# An antibody Fv against a Microbacterium helix-turn-helix protein

The target is a helix-turn-helix domain-containing protein from Microbacterium, or possibly one domain of it. The site includes helical residues around an aspartate, the adjoining loop, and a second helical stretch that mixes hydrophobic and charged side chains.

Target sequence: MRPGVATSEVYLSPSQVCDLVPGMTVANLKDLRASGKGPAFCKPTGDSGKVTVYKQSDVIAWVERSRKSTTEQP

Starting Fv: VH: EVQLVESGGGLVQPGGSLRLSCVASGLTLSKYAMSWVRQAPGKGLEWVSAISAKGSLTYYSDSVKGRFTISRDSSMNTLYLQMDSLRVEDTAVYFCARELQIEVEGFRVPLLDLAYWGQGTLVTVSS VL: QSVVTQPPSVSAAPGQKVTISCSGGSFSDPYYRVSWYQQLPGTAPKLLIYDNNKRPSGIPDRFSGSKSGTSATLDITGLQTGDEADYYCGTGNVLTMTAVFGGGTKLTVL

The predicted pose of the binder on its target:
């Protein structure tokens, strides 16, 4: 499986993103969208619509680009 | 100390069902993604399924997709694997395991690496 | 399902070094991370190496891992009779949140 070939085209709600990435909150994600610093997102009901979805691979890629160090979880 | 204890294994005929449980002590399961991994007698490890910390995301190997259902109950600190339409090739010791996480800027990033394992429960599917 | 290949067995004398290999075509993709597990007879697997080359707390530094190209290795130096076990590599694609294990390598310490 190569980069750029999706085998899981799973789309996540903001609450599901927070489940995938513990410590994230829906409020954090909204702030990240507003500042342009978060994962890529989609507005399927238009820019003024209330629905936001995220592609799972985009969320993970965003997190992986942010890695600065590795800590074993106790 | 951290302990994961699987139960619910046993002898079942092909086409039957079993539900496995994994009860945790010394850690709060709802903070972590969890996996089931199986090992047929005399064979290697096979990843089976995973579930996100709050349970909203589930993942399955192709060998079990559509037949097995992973779930969790945070109030009981317990992970489940419902196994339906069992086949002889599902015969194995089933382990639950906690996925490792790393901290990135106040968030926890799941790794698919499995840090803590239970001792397993045997499922035998035989006609 | 990805194919991940390990030699079925390796052996070395106490005090020596052994290298266990793990091959996967997808390993050149940085989203495929390699982990290594030790399974002593009759026991559950134990994580030795995660995220290609990192050791969890409590794992001695005579265990080391690496990944390059389509290959990953686990090196064990200063072999002890207690190292006799089965060793598995595992890989996970963090983009799809799926995992696979190699077939395992039996280490015999002569």

All structures and binding outcomes here are computational predictions, not measurements. H: and L: mark the antibody's heavy and light chains, while target residues have no prefix. Numbering is sequential along each chain. Each mutant is built on and compared with the incumbent, the best design so far.

## The heavy-chain loops and the light-chain edge

Mutant 1 combines H:A53->P, H:I102->V and H:A115->E. In CDR-H2, the H:A53 backbone hydrogen-bonds to D19; in CDR-H3, H:I102 rests against R67 and H:A115 has no stable contact. Predicted affinity rises, making this the incumbent. The pose shifts, H:P53 lies against D19 without the hydrogen bond, and neither CDR-H3 replacement steadily touches the target. Proline may stiffen its loop, but no mutation is isolated.

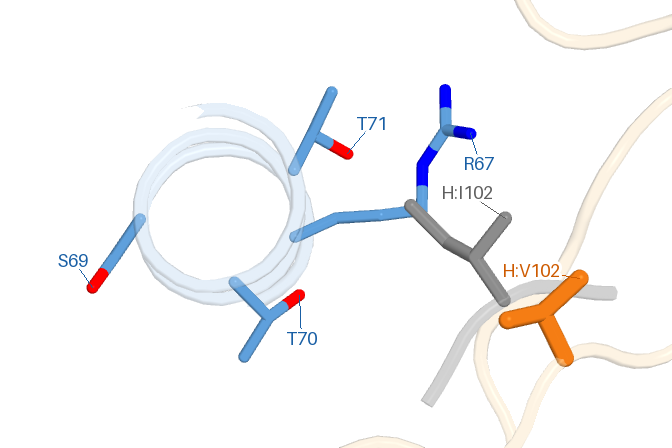
H:I102->V is shown near R67, S69, T70 and T71, with the old side chain gray, the new orange and target residues blue. Here and below, any dashes link polar atoms that lie close in one sampled model; the description keeps to bonds found in a majority of the models.

Mutant 2 carries H:L112->P, L:K54->Q and L:V94->I. H:L112 lacks a steady partner, L:K54 touches T71, and L:V94 in CDR-L3 meets I60 and E64. Predicted binding is essentially unchanged, so the incumbent stays. L:I94 keeps only E64, L:Q54 leaves T71 and L:Y31 loses E64, while H:V102 reaches R67. Gains and losses may cancel.

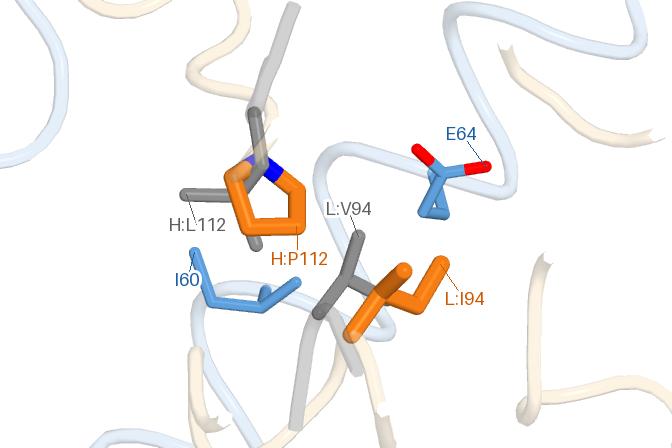
L:V94->I and H:L112->P are shown with I60 and E64.

## Around D19, L20 and Q56

Mutant 3 makes H:S52->G, H:Y59->N and L:Y31->F. H:S52 hydrogen-bonds to D19, H:Y59 bonds to and lies against Q56, and L:Y31 in CDR-L1 covers A61 and E64. Predicted affinity falls sharply. No reliable pose emerges, though losing the two hydrogen-bonding hydroxyls is a plausible cause.

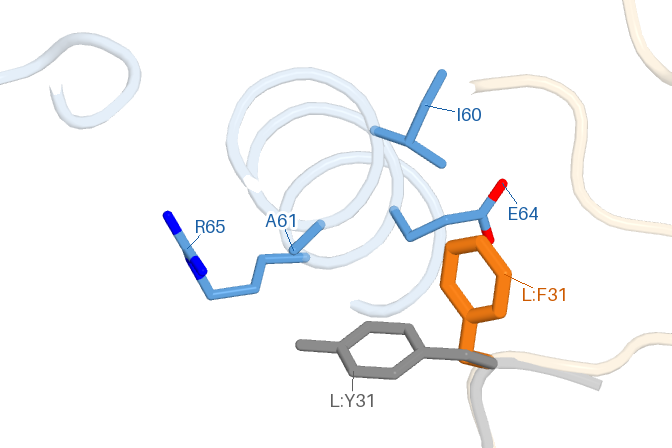
L:Y31->F is laid onto the earlier design's pose beside I60, A61, E64 and R65.

Mutant 4 introduces H:L57->F, L:L95->E and L:T96->P. H:L57 nestles among L12, Q16 and L20, L:L95 contacts S57 and A61, and L:T96 grazes Q56. It is predicted to bind far more weakly, and its placement is uncertain. A bulky ring, a partly buried charge or a constrained CDR-L3 could each contribute.

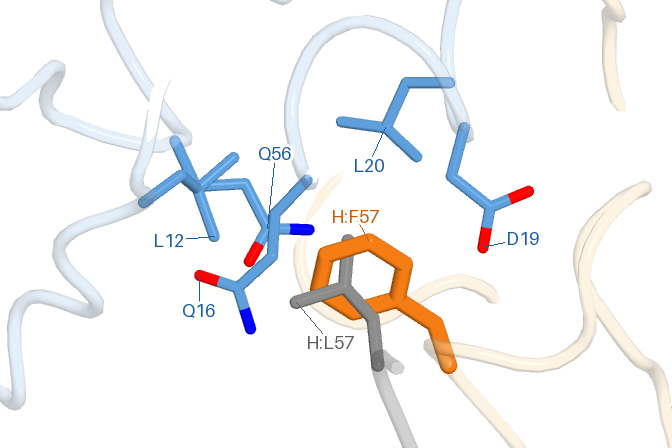
H:L57->F appears among L12, Q16, D19, L20 and Q56.

Mutant 5 has H:P53->K, H:Y59->W and H:P110->V, replacing residues that respectively touch D19, bond to Q56 and skim L20. Predicted binding is about the same, and the incumbent remains. H:K53 makes a backbone hydrogen bond to D19, H:W59 trades Q56 for L20, and H:V110 adds packing and a backbone hydrogen bond with L20. These gains may offset the lost contacts, including that between H:L57 and L12.

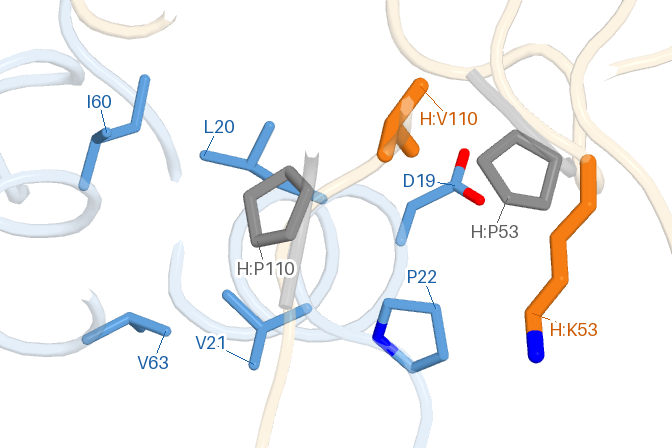
H:P110->V and H:P53->K are shown with D19, L20, V21 and P22.

## The charged residues D19 and R67

Mutant 6 combines H:S52->L, L:D51->S and L:T96->S. The original residues supply a hydrogen bond to D19, a salt bridge from CDR-L2 to R67, and a faint contact with Q56. Predicted binding is greatly reduced. No dependable structure results, but leucine cannot replace the hydroxyl's bond, nor serine the aspartate's charge.

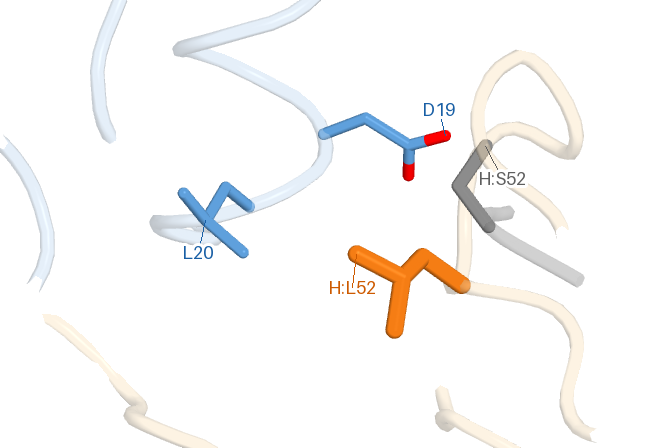
H:S52->L is drawn beside D19 and L20.

Mutant 7 pairs H:S52->A with L:D51->S, again altering the partners of D19 and R67. The pair is predicted to weaken binding severely. H:A52 merely touches D19, and L:S51 holds R67 through a hydrogen bond. Since alanine is small, lost polar interactions seem likelier than crowding, although the two mutations cannot be separated.

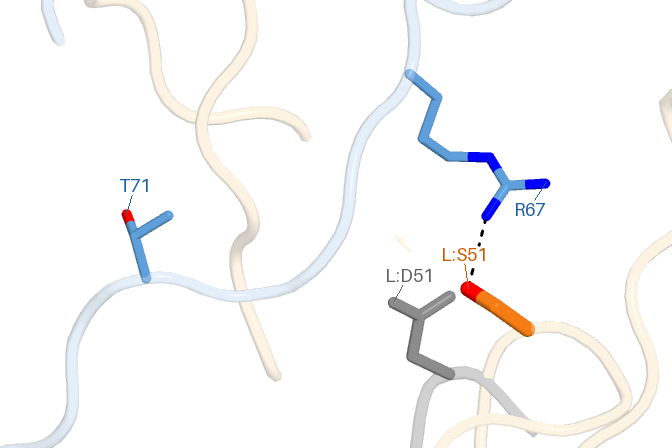
L:D51->S is shown with R67 and T71.

Mutant 8 makes H:S52->Q, H:G55->Y and H:S56->N. All three original residues hydrogen-bond to D19, through side chain, backbone or both. Predicted affinity falls steeply, leaving the pose unresolved. Larger residues probably disrupt the compact turn that surrounds the carboxylate with donors.

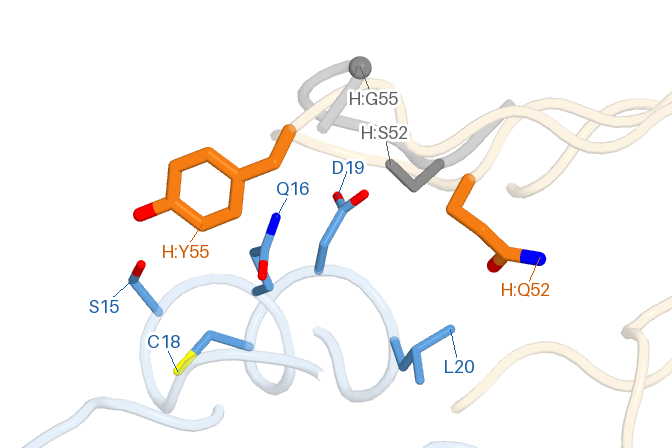
H:G55->Y and H:S52->Q appear with S15, Q16, C18, D19 and L20.

Mutant 9 carries H:G55->A and H:Y59->L, at the glycine whose backbone bonds to D19 and the tyrosine that bonds to Q56. It is predicted to bind much more weakly and cannot be placed reliably. The turn may need glycine's conformational freedom, or leucine may be a poor substitute for the aromatic ring.

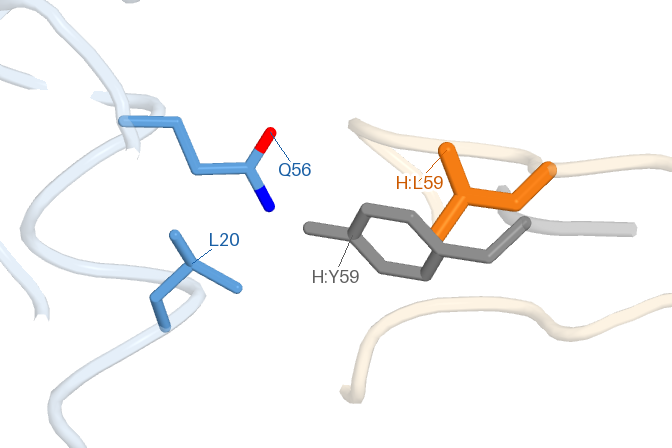
H:Y59->L is shown near L20 and Q56.

## CDR-H3, CDR-L3 and their surroundings

Mutant 10 introduces H:R108->M and L:M97->N. H:R108 lies against P22 and shares a backbone hydrogen bond with it, while L:M97 touches I60. Predicted binding is strongly reduced, with no trustworthy pose, so mutant 1 is still the incumbent. Methionine could retain the backbone bond, which suggests a side-chain effect from the lost arginine or the short, polar asparagine.

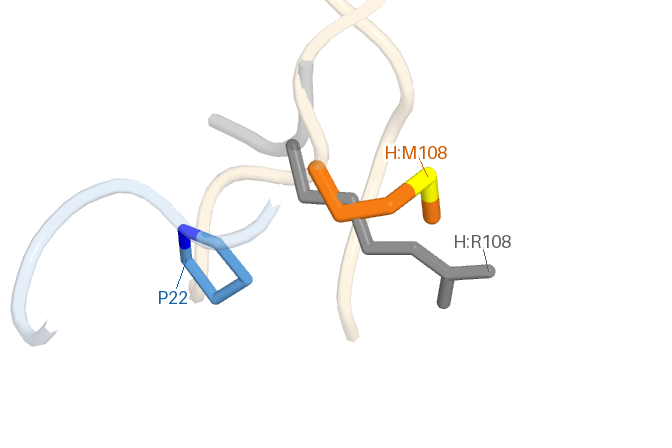
H:R108->M is drawn beside P22.

Mutant 11 combines H:S52->E, H:L57->I and H:F107->I. H:S52 bonds to D19, H:L57 meets L12, Q16 and L20, and H:F107 spans V21, G23, M24 and W62. Predicted affinity falls a long way, and the geometry is uncertain. Glutamate may repel D19, and the branched isoleucines may fit their patches poorly.

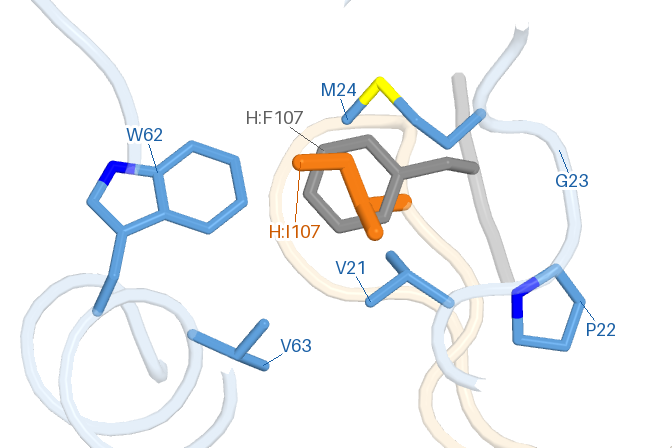
H:F107->I appears among V21, P22, G23, M24, W62 and V63.

Mutant 12 makes H:A33->P in CDR-H1 and L:A99->M in CDR-L3, where neither alanine has a lasting target contact. It is predicted to bind more tightly and becomes the incumbent. Neither new residue steadily touches the target, but the pose shifts and L:Y31 gains I60. Direct contacts do not explain the result; altered loop support is one possibility.

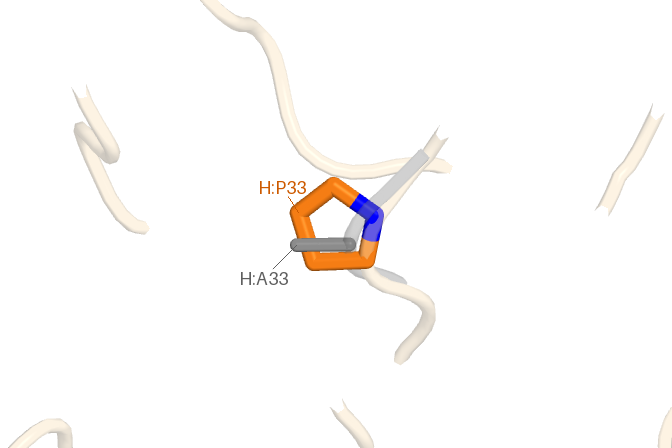
H:A33->P is shown with no target residue close enough to draw.

## The helical face at I60 and the patch at L20

Mutant 13 carries H:L29->I, H:V109->L and L:L95->A. H:L29 has no stable partner, H:V109 touches V63 and R67, and L:L95 covers S57 and I60 while its backbone bonds to Q56. Predicted binding is reduced. In a shifted pose, H:L109 keeps only R67 and H:P110 gains L20, while L:A95 just brushes Q56 and S57. Shortening L:L95 is a likely cause, though not an isolated one.

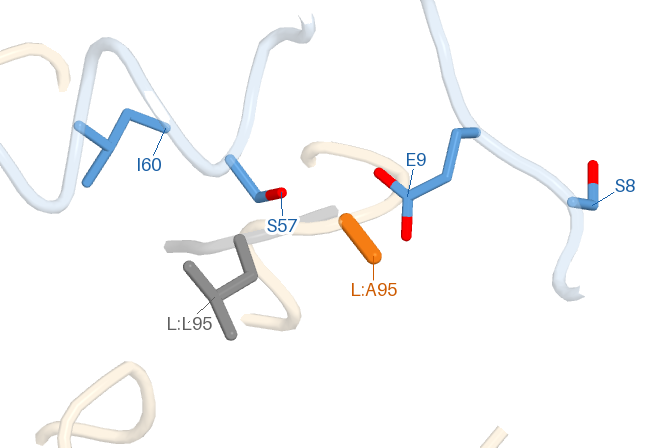
L:L95->A is shown with S8, E9, S57 and I60.

Mutant 14 has H:S56->M, H:Y59->L and L:T96->A. H:S56 bonds to Q16 and D19, H:Y59 bonds to Q56, and L:T96 grazes Q56. Together they are predicted to weaken binding greatly. The pose moves, and H:L59 loses steady contact. H:M56 lies across S15, Q16 and D19, keeping a backbone bond to D19, but its packing apparently cannot make up for the lost hydrogen bonds.

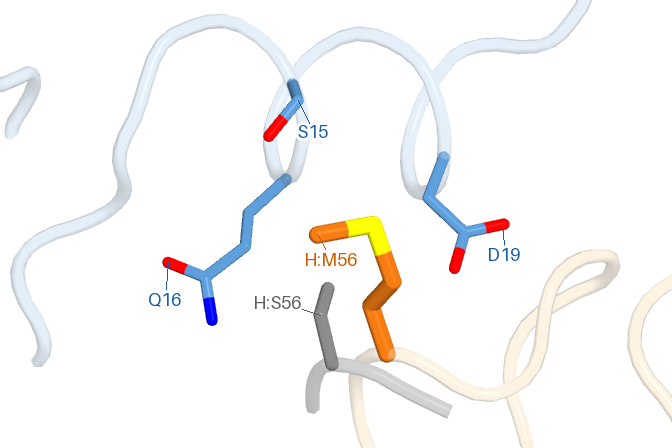
H:S56->M is drawn beside S15, Q16 and D19.

Mutant 15 combines H:V109->L, L:V94->I and L:M97->Q. In the incumbent, H:V109 contacts V63 and R67, L:V94 contacts I60, and L:M97 contacts L20. Predicted binding is improved, and all three mutations are kept. H:L109 now meets V63 and E64, L:I94 meets I60 and E64, and L:Q97 meets I60; nearby, H:V104 gains V63 and H:E105 gains K68. The helix seems more fully covered. Because the leucine and isoleucine appear in mutants 13 and 2 without a gain, any benefit from them probably depends on the accompanying residues.

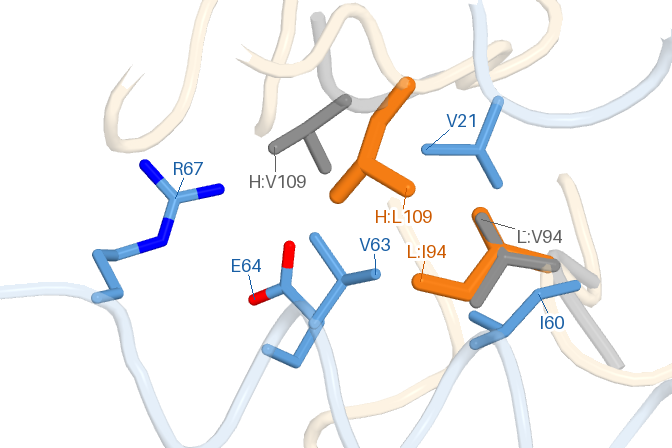
H:V109->L and L:V94->I appear with V21, I60, V63, E64 and R67.

Mutant 16 pairs H:L57->F with H:P110->A. H:L57 sits against L12, Q16 and L20, and H:P110 skims L20. Predicted affinity falls sharply. H:F57 keeps those partners and adds D19, while H:A110 makes only glancing contact. The pose shifts, breaking the bonds from H:S56 to Q16 and H:Y59 to Q56. The ring may displace CDR-H2, consistent with mutant 4, although removing proline could also matter.

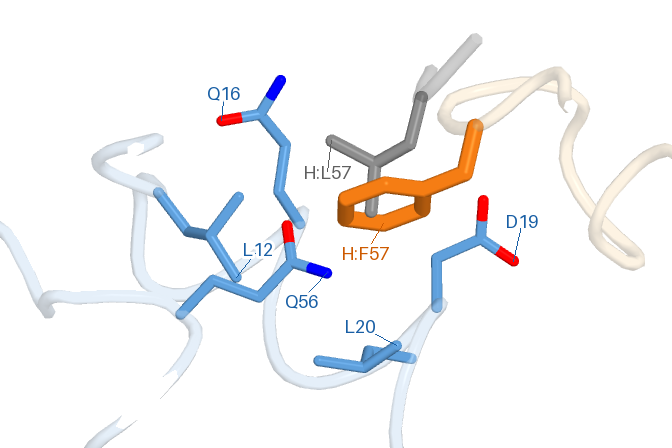
H:L57->F is shown with L12, Q16, D19, L20 and Q56.

## The whole interface

Mutant 15 is the best design overall, with a confidently modelled interface and much tighter predicted binding than the start. It carries H:A33->P, H:A53->P, H:I102->V, H:V109->L, H:A115->E, L:V94->I, L:M97->Q and L:A99->M.

Final Fv: VH: EVQLVESGGGLVQPGGSLRLSCVASGLTLSKYPMSWVRQAPGKGLEWVSAISPKGSLTYYSDSVKGRFTISRDSSMNTLYLQMDSLRVEDTAVYFCARELQVEVEGFRLPLLDLEYWGQGTLVTVSS VL: QSVVTQPPSVSAAPGQKVTISCSGGSFSDPYYRVSWYQQLPGTAPKLLIYDNNKRPSGIPDRFSGSKSGTSATLDITGLQTGDEADYYCGTGNILTQTMVFGGGTKLTVL

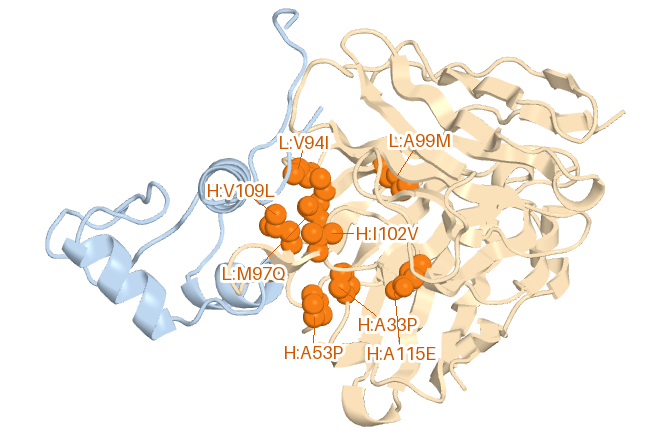
The final complex shows the target in pale blue and the binder in pale orange, with side chains that differ from the start as orange spheres.

The predictions favor a compact CDR-H2 turn that surrounds D19 with hydrogen bonds, using serines at H:52 and H:56 and glycine at H:55. H:53 is more permissive. Alongside, they favor leucine at H:57 against L12 and L20, and an aromatic residue at H:59. In CDR-H3, the H:F107 ring covers the patch around V21 and W62, and the H:R108 backbone pairs with P22.

Along the helix from S57 to E64, the preferred combination has sizeable aliphatic side chains at H:109, L:94 and L:95, glutamine at L:97, and a salt bridge from L:R33 to E64. Since every mutant has several mutations, these preferences remain inferences. They argue against removing the hydroxyls around D19, adding bulk or negative charge to that turn, placing phenylalanine at H:57, and shrinking or charging L:L95.